# Designing a minibinder against a MoaD/ThiS family protein

The target is a MoaD/ThiS family protein from Methanosarcinales.

Target sequence: MEITVSICTNVVQRECITVDESSTYDDVLERFDINPETVVVLQNDAPQPFDKIVLPDGEITILVIASGG

Starting binder sequence: PERKMEAIEAIREIIRLYKRNPEEFEEMVRKIAKAEDEESRERLVREFFGKRLGDSASDEYVDRMTKLFIRLFKSWRDNPDRFLRFFRIQAELQ

The two are predicted to dock like this:
């Protein structure tokens, strides 16, 4: 399945990737070489556990640098 | 887009509260990790935010922050050590 991922650092980088339908948020983070202990994953305006299977709808936001001001 | 911005801003505010008094924040987190039920967790978090978000924060804003915080803690599978590590890392980025 195709998903859209926004990676939020000091800028926002948006990527569209294809993942297996059994993929977890950990698997998405691994694709971008991101340590899950350093980020929050948001989807549908809510934090998501890393070991949960990715929801099929809605953009995934990876919040790497949360302090923006 | 507005809903995502709201969650991000809430997380930013939570990080600011951590930086203000990390020991007080960590004490609250360890209490909610030991709480018996969800209602007790909500009460503890609501009291924490009610005292610390400033006099201008509405009851509705405090309630939304409380609910987001609980969801955030659950996204770390109620593990207080891993949850607090995220905040320590974010504080060091400043």
């Amino acid at each position: 399945m195709e998903i859209t991922v926004s990676i939020c650092t000091n800028v926002v980088q948006r990527e569209c990737i294809t993942v297996d339908e059994s993929s977890t948020y950990d698997d998405v983070l691994e694709r971008f070489d991101i340590n899950p202990e350093t980020v929050v994953v948001l989807q549908n305006d809510a934090p998501q556990p890393f070991d949960k299977i990715v929801l099929p709808d809605g953009e995934i936001t990876i919040l790497v640098i949360a302090s923006g001001g | 887009p507005e809903r995502k911005m709201e969650a991000i801003e809430a997380i930013r505010e939570i990080i600011r509260l951590y930086k203000r008094n990390p020991e007080e924040f960590e004490e609250m987190v360890r209490k909610i990790a030991k709480a018996e039920d969800e209602e007790s967790r909500e009460r503890l978090v609501r009291e924490f935010f009610g005292k610390r978000l400033g006099d201008s924060a509405s009851d509705e804003y405090v309630d939304r922050m409380t609910k987001l915080f609980i969801r955030l803690f659950k996204s770390w599978r109620d593990n207080p050590d891993r949850f607090l590590r995220f905040f320590r890392i974010q504080a060091e980025l400043q």

All structures and changes in binding described here are computed predictions, not measurements.

## Round 1: Phe86 to Trp and Gln90 to Thr

Changing binder Phe86 to Trp and Gln90 to Thr greatly weakens predicted binding. In the starting design's fifth helix, Phe86 rests against target Thr38, Val39 and Val40, while Gln90 hydrogen-bonds to the backbone of target Thr38 and Ala66. The variant cannot be placed reliably. Tryptophan may be too bulky or threonine too short, and neither edit is kept.

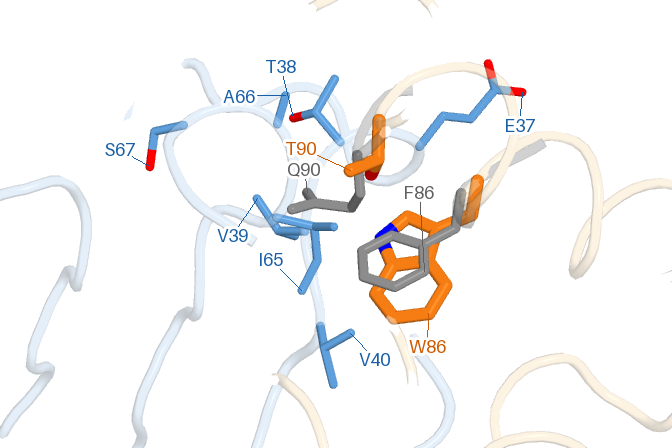
Phe86 to Trp and Gln90 to Thr near target Thr38, Val40 and Ala66, with old side chains gray, new ones orange and target residues blue. Dashes in these pictures mark polar contacts in a single prediction; the discussion ignores those that don't recur across predictions.

## Round 2: Ile11 to Ala and Arg12 to Lys

When Ile11 to Ala and Arg12 to Lys are applied to the first helix, binding should weaken sharply. Ile11 covers the target's hydrophobic Val40, Leu42 and Leu63, whereas Arg12 has no consistent partner. No dependable binding position emerges, plausibly because alanine leaves that patch uncovered. The starting design stands.

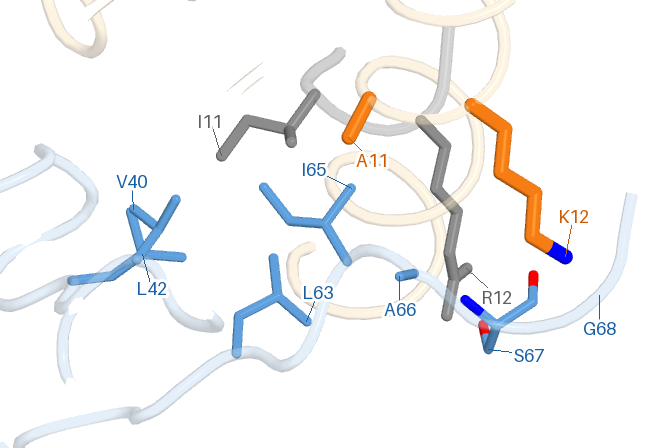
Ile11 to Ala and Arg12 to Lys near target Val40, Leu42 and Leu63.

## Round 3: Arg77 to His and Gln90 to Asn

The variant with Arg77 to His and Gln90 to Asn is predicted to bind more tightly than the starting design. In the loop before the fifth helix, His77 keeps arginine's contact with target Pro49 and replaces its salt bridge to target Asp51 with a hydrogen bond and close packing. The shorter amide of Asn90 bonds to the target backbone at Glu37 instead of Thr38 and Ala66, and touches target Ile65.

Elsewhere, binder Arg3 and Lys4 release target Asp45, and Lys4 meets target Ser6, Cys8 and Val12. Either edit could account for the gain, and both are carried forward.

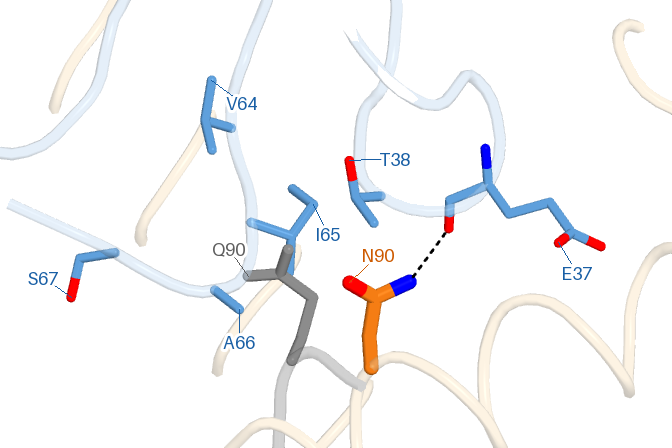
Gln90 to Asn near target Glu37, Thr38, Ile65 and Ala66.

## Round 4: Leu68 to Arg and Leu72 to Ala

With Leu68 to Arg and Leu72 to Ala, predicted affinity falls far below that of the best design so far. In the fourth helix, Leu72 lies against target Val40 and Pro47, while Leu68 only grazes that proline. The variant's placement is uncertain. Shrinking Leu72 probably removes useful hydrophobic contact, though the new charge could also interfere. Both leucines stay.

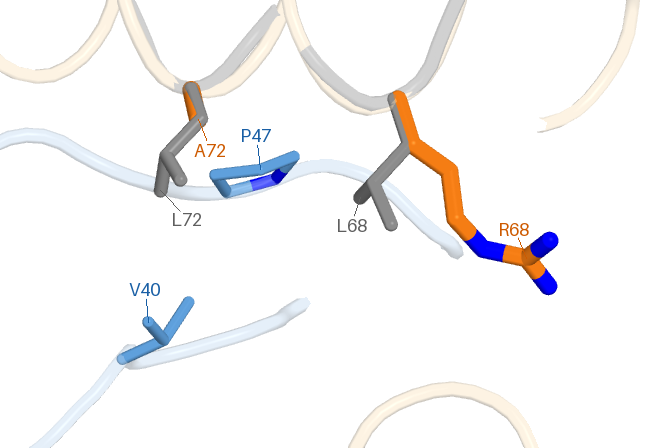
Leu68 to Arg and Leu72 to Ala near target Val40 and Pro47, with the variant overlaid on the earlier design's pose.

## Round 5: Met5 to Leu and Phe86 to Leu

Changing Met5 to Leu and Phe86 to Leu greatly weakens modelled binding. In the first helix, Leu5 loses methionine's contact with target Asn10. Phe86 now lies against target Val40 and Ile65, and its replacement keeps Ile65 but trades Val40 for Thr38. The binder shifts, returning its Arg3 and Lys4 to target Asp45. A broad ring may seat this helix better than leucine does. Both edits are dropped.

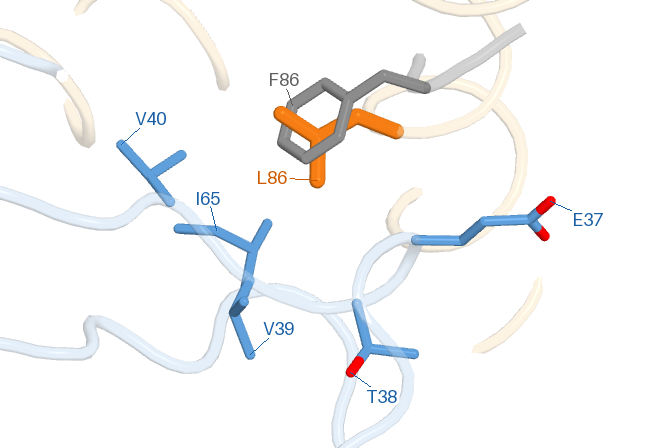
Phe86 to Leu near target Thr38, Val40 and Ile65.

## Round 6: Arg71 to Val and Ser75 to Ile

When Arg71 to Val and Ser75 to Ile are applied, binding should be much weaker. Both fourth-helix positions keep their target partners: Pro47 for residue 71, and Pro47, Gln48 and Pro49 for residue 75. However, binder Leu72 loses target Pro47, and binder Lys4 loses target Ser6 and Val12. The branched side chains may crowd the target's loop, although the contacts do not establish this. Neither is kept.

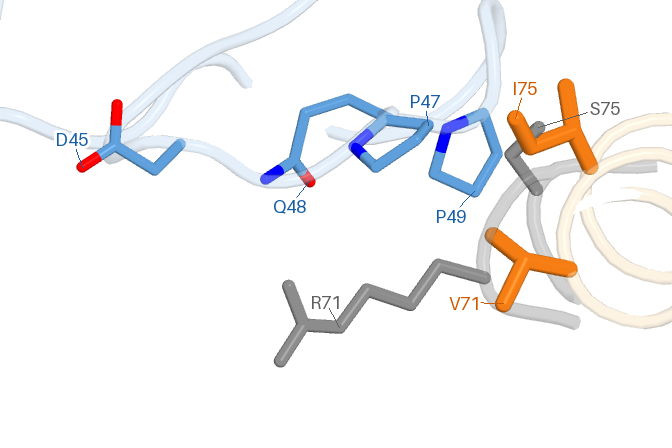
Arg71 to Val and Ser75 to Ile beside target Pro47, Gln48 and Pro49.

## Round 7: Ile8 to Leu and Arg71 to Ala

The variant with Ile8 to Leu and Arg71 to Ala is expected to bind more tightly than the best design so far. In the first helix, Ile8 touches only target Leu63, while Leu8 also reaches target Cys8, Thr9 and Ile65. Leucine branches farther from the backbone, which may fit this largely nonpolar surface better. Ala71 retains target Pro47 without arginine's length or charge. Their contributions cannot be separated, and both are carried forward.

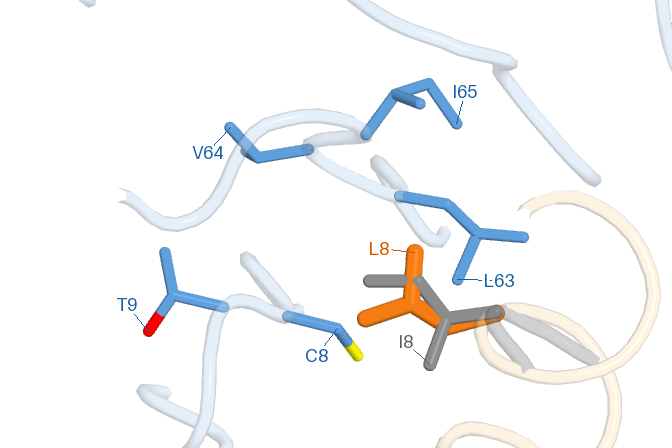
Ile8 to Leu among target Cys8, Thr9, Leu63 and Ile65.

## Round 8: Ser75 to Trp and Arg85 to Asn

For Ser75 to Trp with Arg85 to Asn, predicted affinity worsens greatly. Trp75 gains a hydrogen bond to the backbone of target Pro47 but loses serine's contact with target Gln48. In the fifth helix, neutral Asn85 gives up arginine's salt bridge to target Glu37, and binder Leu93 leaves target Ala66. Lost charge pairing, added bulk or both may outweigh the new bond. The edits are discarded.

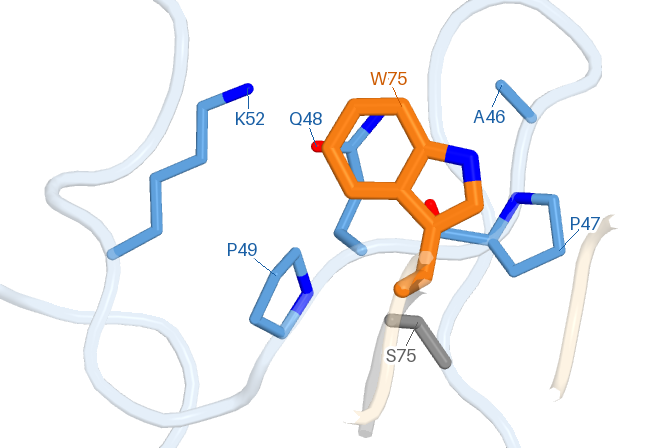
Ser75 to Trp beside target Pro47, Gln48 and Pro49.

## Round 9: Lys4 to Met and Leu8 to Ala

Changing Lys4 to Met and Leu8 to Ala weakens predicted binding. Lys4 lies along target Ser6, Val12 and Thr61 and forms a salt bridge with target Glu59, whereas uncharged Met4 touches only target Cys8 and Thr61. Ala8 retains just Leu63 of leucine's target partners, and binder Arg12 loses a hydrogen bond to the backbone of target Val64. Reduced packing by the first helix is a plausible cause. Neither edit is kept.

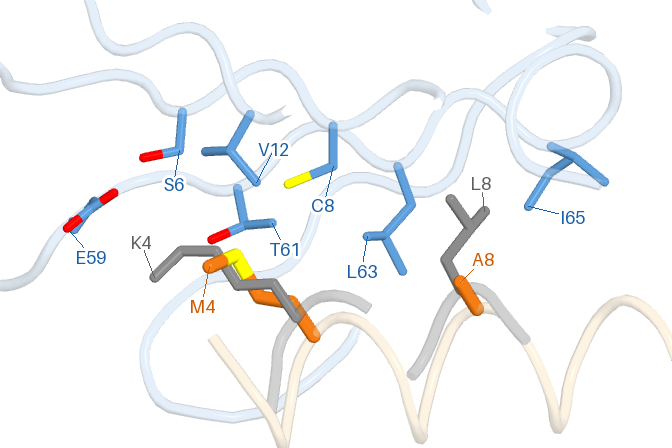
Lys4 to Met and Leu8 to Ala near target Cys8, Glu59, Thr61 and Leu63.

## Round 10: Ile11 to Glu and Phe86 to Ile

When Ile11 to Glu and Phe86 to Ile are applied, binding should weaken severely. The original residues converge on target Val40 and Ile65 from different helices, and the variant finds no credible binding position. Burying a carboxylate against nonpolar side chains is generally costly, and isoleucine covers less surface than phenylalanine. Both originals stay.

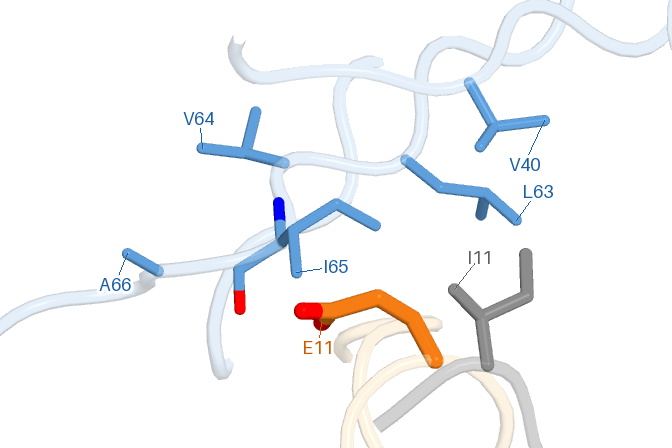
Ile11 to Glu near target Val40, Leu63 and Ile65, with the variant overlaid on the earlier design's pose.

## Round 11: Lys4 to Arg and Phe86 to Tyr

The variant with Lys4 to Arg and Phe86 to Tyr is predicted to bind less tightly than the best design so far. Arg4 preserves the salt bridge to target Glu59 and adds a hydrogen bond to target Ser6, though binder Leu8 loses target Cys8. Tyr86 leaves target Val40 and Ile65 for Glu37 and Val39, hydrogen-bonding to the latter's backbone. Its hydroxyl may draw the ring away from more valuable hydrophobic contacts. Both edits are dropped.

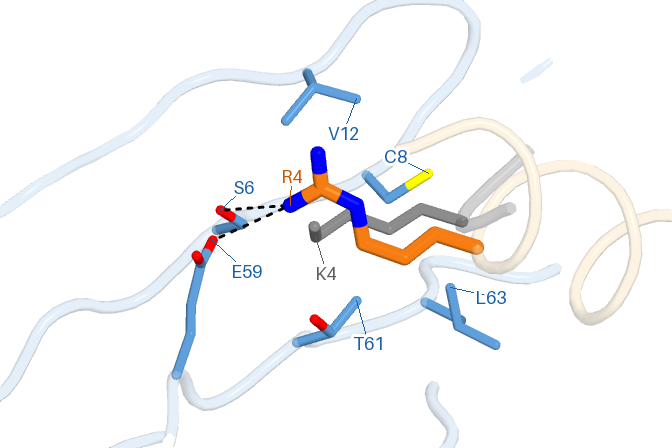
Lys4 to Arg near target Ser6, Cys8, Glu59 and Thr61.

## Round 12: Asn90 to Ser and Leu93 to Ile

With Asn90 to Ser and Leu93 to Ile, computed affinity drops steeply. Ser90 loses the hydrogen bond to the backbone of target Glu37 and only brushes target Thr38 and Ile65. One helical turn along, Ile93 keeps target Ala66 and adds Thr38, while binder Arg12 loses its bond to target Val64. Serine may be too short to do the amide's job. Neither edit is retained.

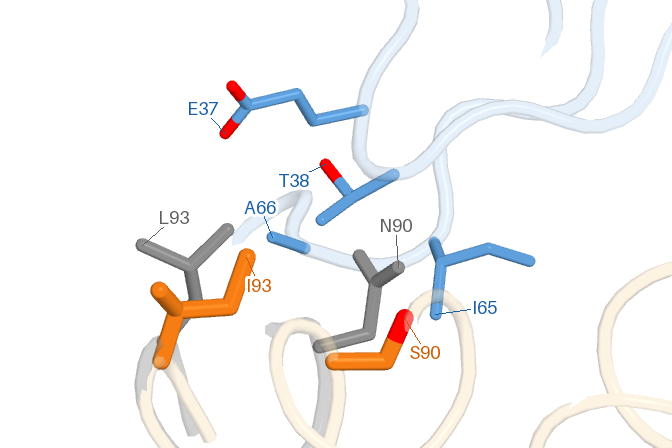
Asn90 to Ser and Leu93 to Ile near target Glu37, Thr38, Ile65 and Ala66.

## Round 13: Leu68 to Lys and Asn90 to Gly

Changing Leu68 to Lys and Asn90 to Gly greatly weakens predicted binding, leaving no trustworthy arrangement of the complex. Glycine removes the side chain that engages target Glu37 and Ile65, and it tends to destabilize helices. Leu68 has little contact with target Pro47, but lysine there might disturb the binder's own fold. The edits are discarded.

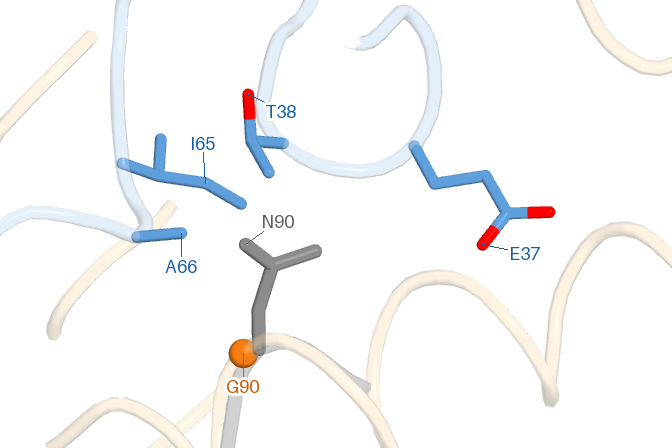
Asn90 to Gly near target Glu37 and Ile65.

## Round 14: Lys4 to Ala and Asp78 to Gly

When Lys4 to Ala and Asp78 to Gly are applied, binding should stay about the same. Ala4 touches only target Cys8, giving up lysine's other contacts and its salt bridge to target Glu59. Loop residue 78 has no lasting target contact in either form. The bridge therefore appears dispensable, which points toward Leu8 to Ala as the costlier edit in round 9. The best design so far stands.

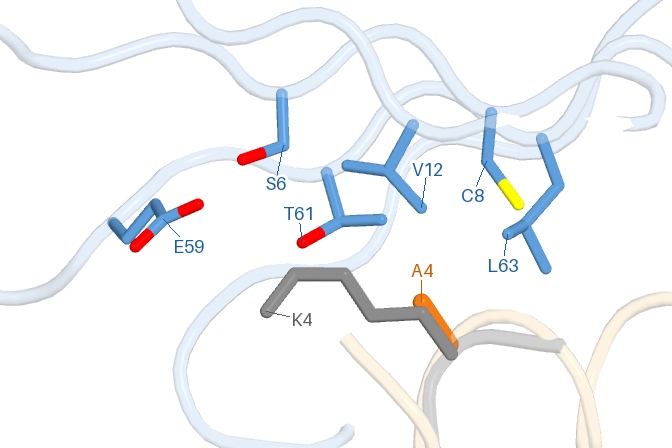
Lys4 to Ala near target Ser6, Cys8, Val12 and Glu59.

## Round 15: Leu72 to Asn and Phe86 to Val

The variant with Leu72 to Asn and Phe86 to Val is expected to bind far less tightly than the best design so far. Polar Asn72 only skims target Val40 and Pro47. The smaller Val86 loses target Val40 and scarcely reaches target Ile65, which binder Leu8 also releases. Together the edits probably leave the hydrophobic center poorly covered, and neither is kept.

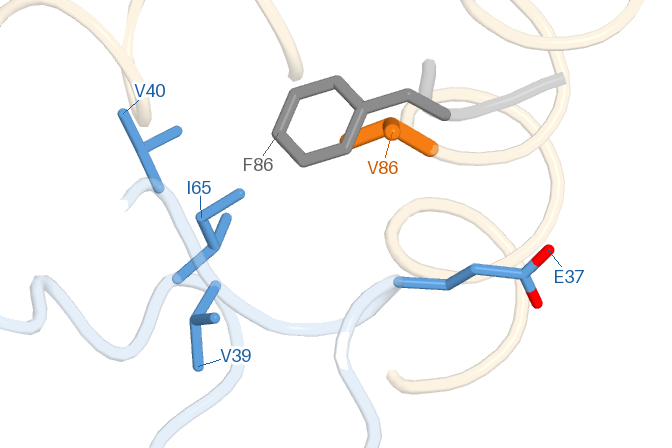
Phe86 to Val near target Glu37, Val40 and Ile65.

## Round 16: Lys4 to Ser and Ala7 to Glu

For Lys4 to Ser with Ala7 to Glu, predicted affinity is roughly maintained. Ser4, like alanine, touches only target Cys8, again suggesting that the salt bridge matters little. Ala7 makes marginal contact with target Leu42 and Leu63, while Glu7 rests against Leu42, perhaps with its charge toward solvent. With no clear gain, neither edit is carried forward.

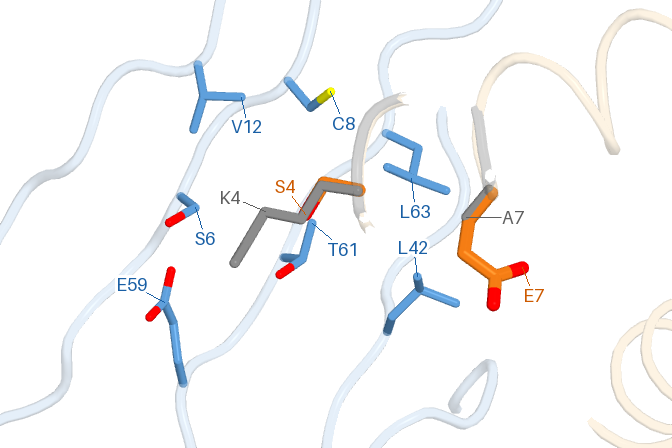
Lys4 to Ser and Ala7 to Glu near target Cys8, Leu42, Glu59 and Leu63.

## What the target asks of a binder

The best design overall comes from round 7 and combines Ile8 to Leu, Arg71 to Ala, Arg77 to His and Gln90 to Asn. Its interface is modelled with confidence, and it is predicted to bind far more tightly than the starting design.

Final binder sequence: PERKMEALEAIREIIRLYKRNPEEFEEMVRKIAKAEDEESRERLVREFFGKRLGDSASDEYVDRMTKLFIALFKSWHDNPDRFLRFFRINAELQ

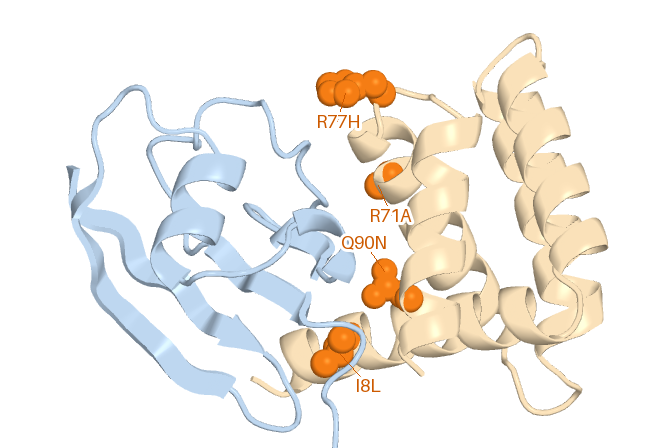
The final complex, with the target pale blue, the binder pale orange and side chains that differ from the start as orange spheres.

Because every edit comes paired with another, preferences at individual positions are inferences. Above all, the predictions favor hydrophobic cover for target Val40, Pro47, Leu63 and Ile65, supplied by binder Leu8, Ile11, Leu72 and Phe86. Every variant that replaces Phe86 fares worse, whether the substitute is aliphatic or another aromatic.

Around this center, they favor an amide at binder position 90 that reaches the target backbone, His77 beside target Asp51, and Arg85 paired with target Glu37. Small residues, Ala71 and Ser75, suit the target loop from Pro47 to Pro49. Binder position 4 appears tolerant despite its salt bridge, as do positions 7 and 78.

The predictions argue against shrinking the central hydrophobic residues or making them polar, adding bulk at position 75, placing a positive charge at 68, and shortening residue 90 beyond asparagine. They also disfavor trading hydrophobic packing for an extra hydrogen bond.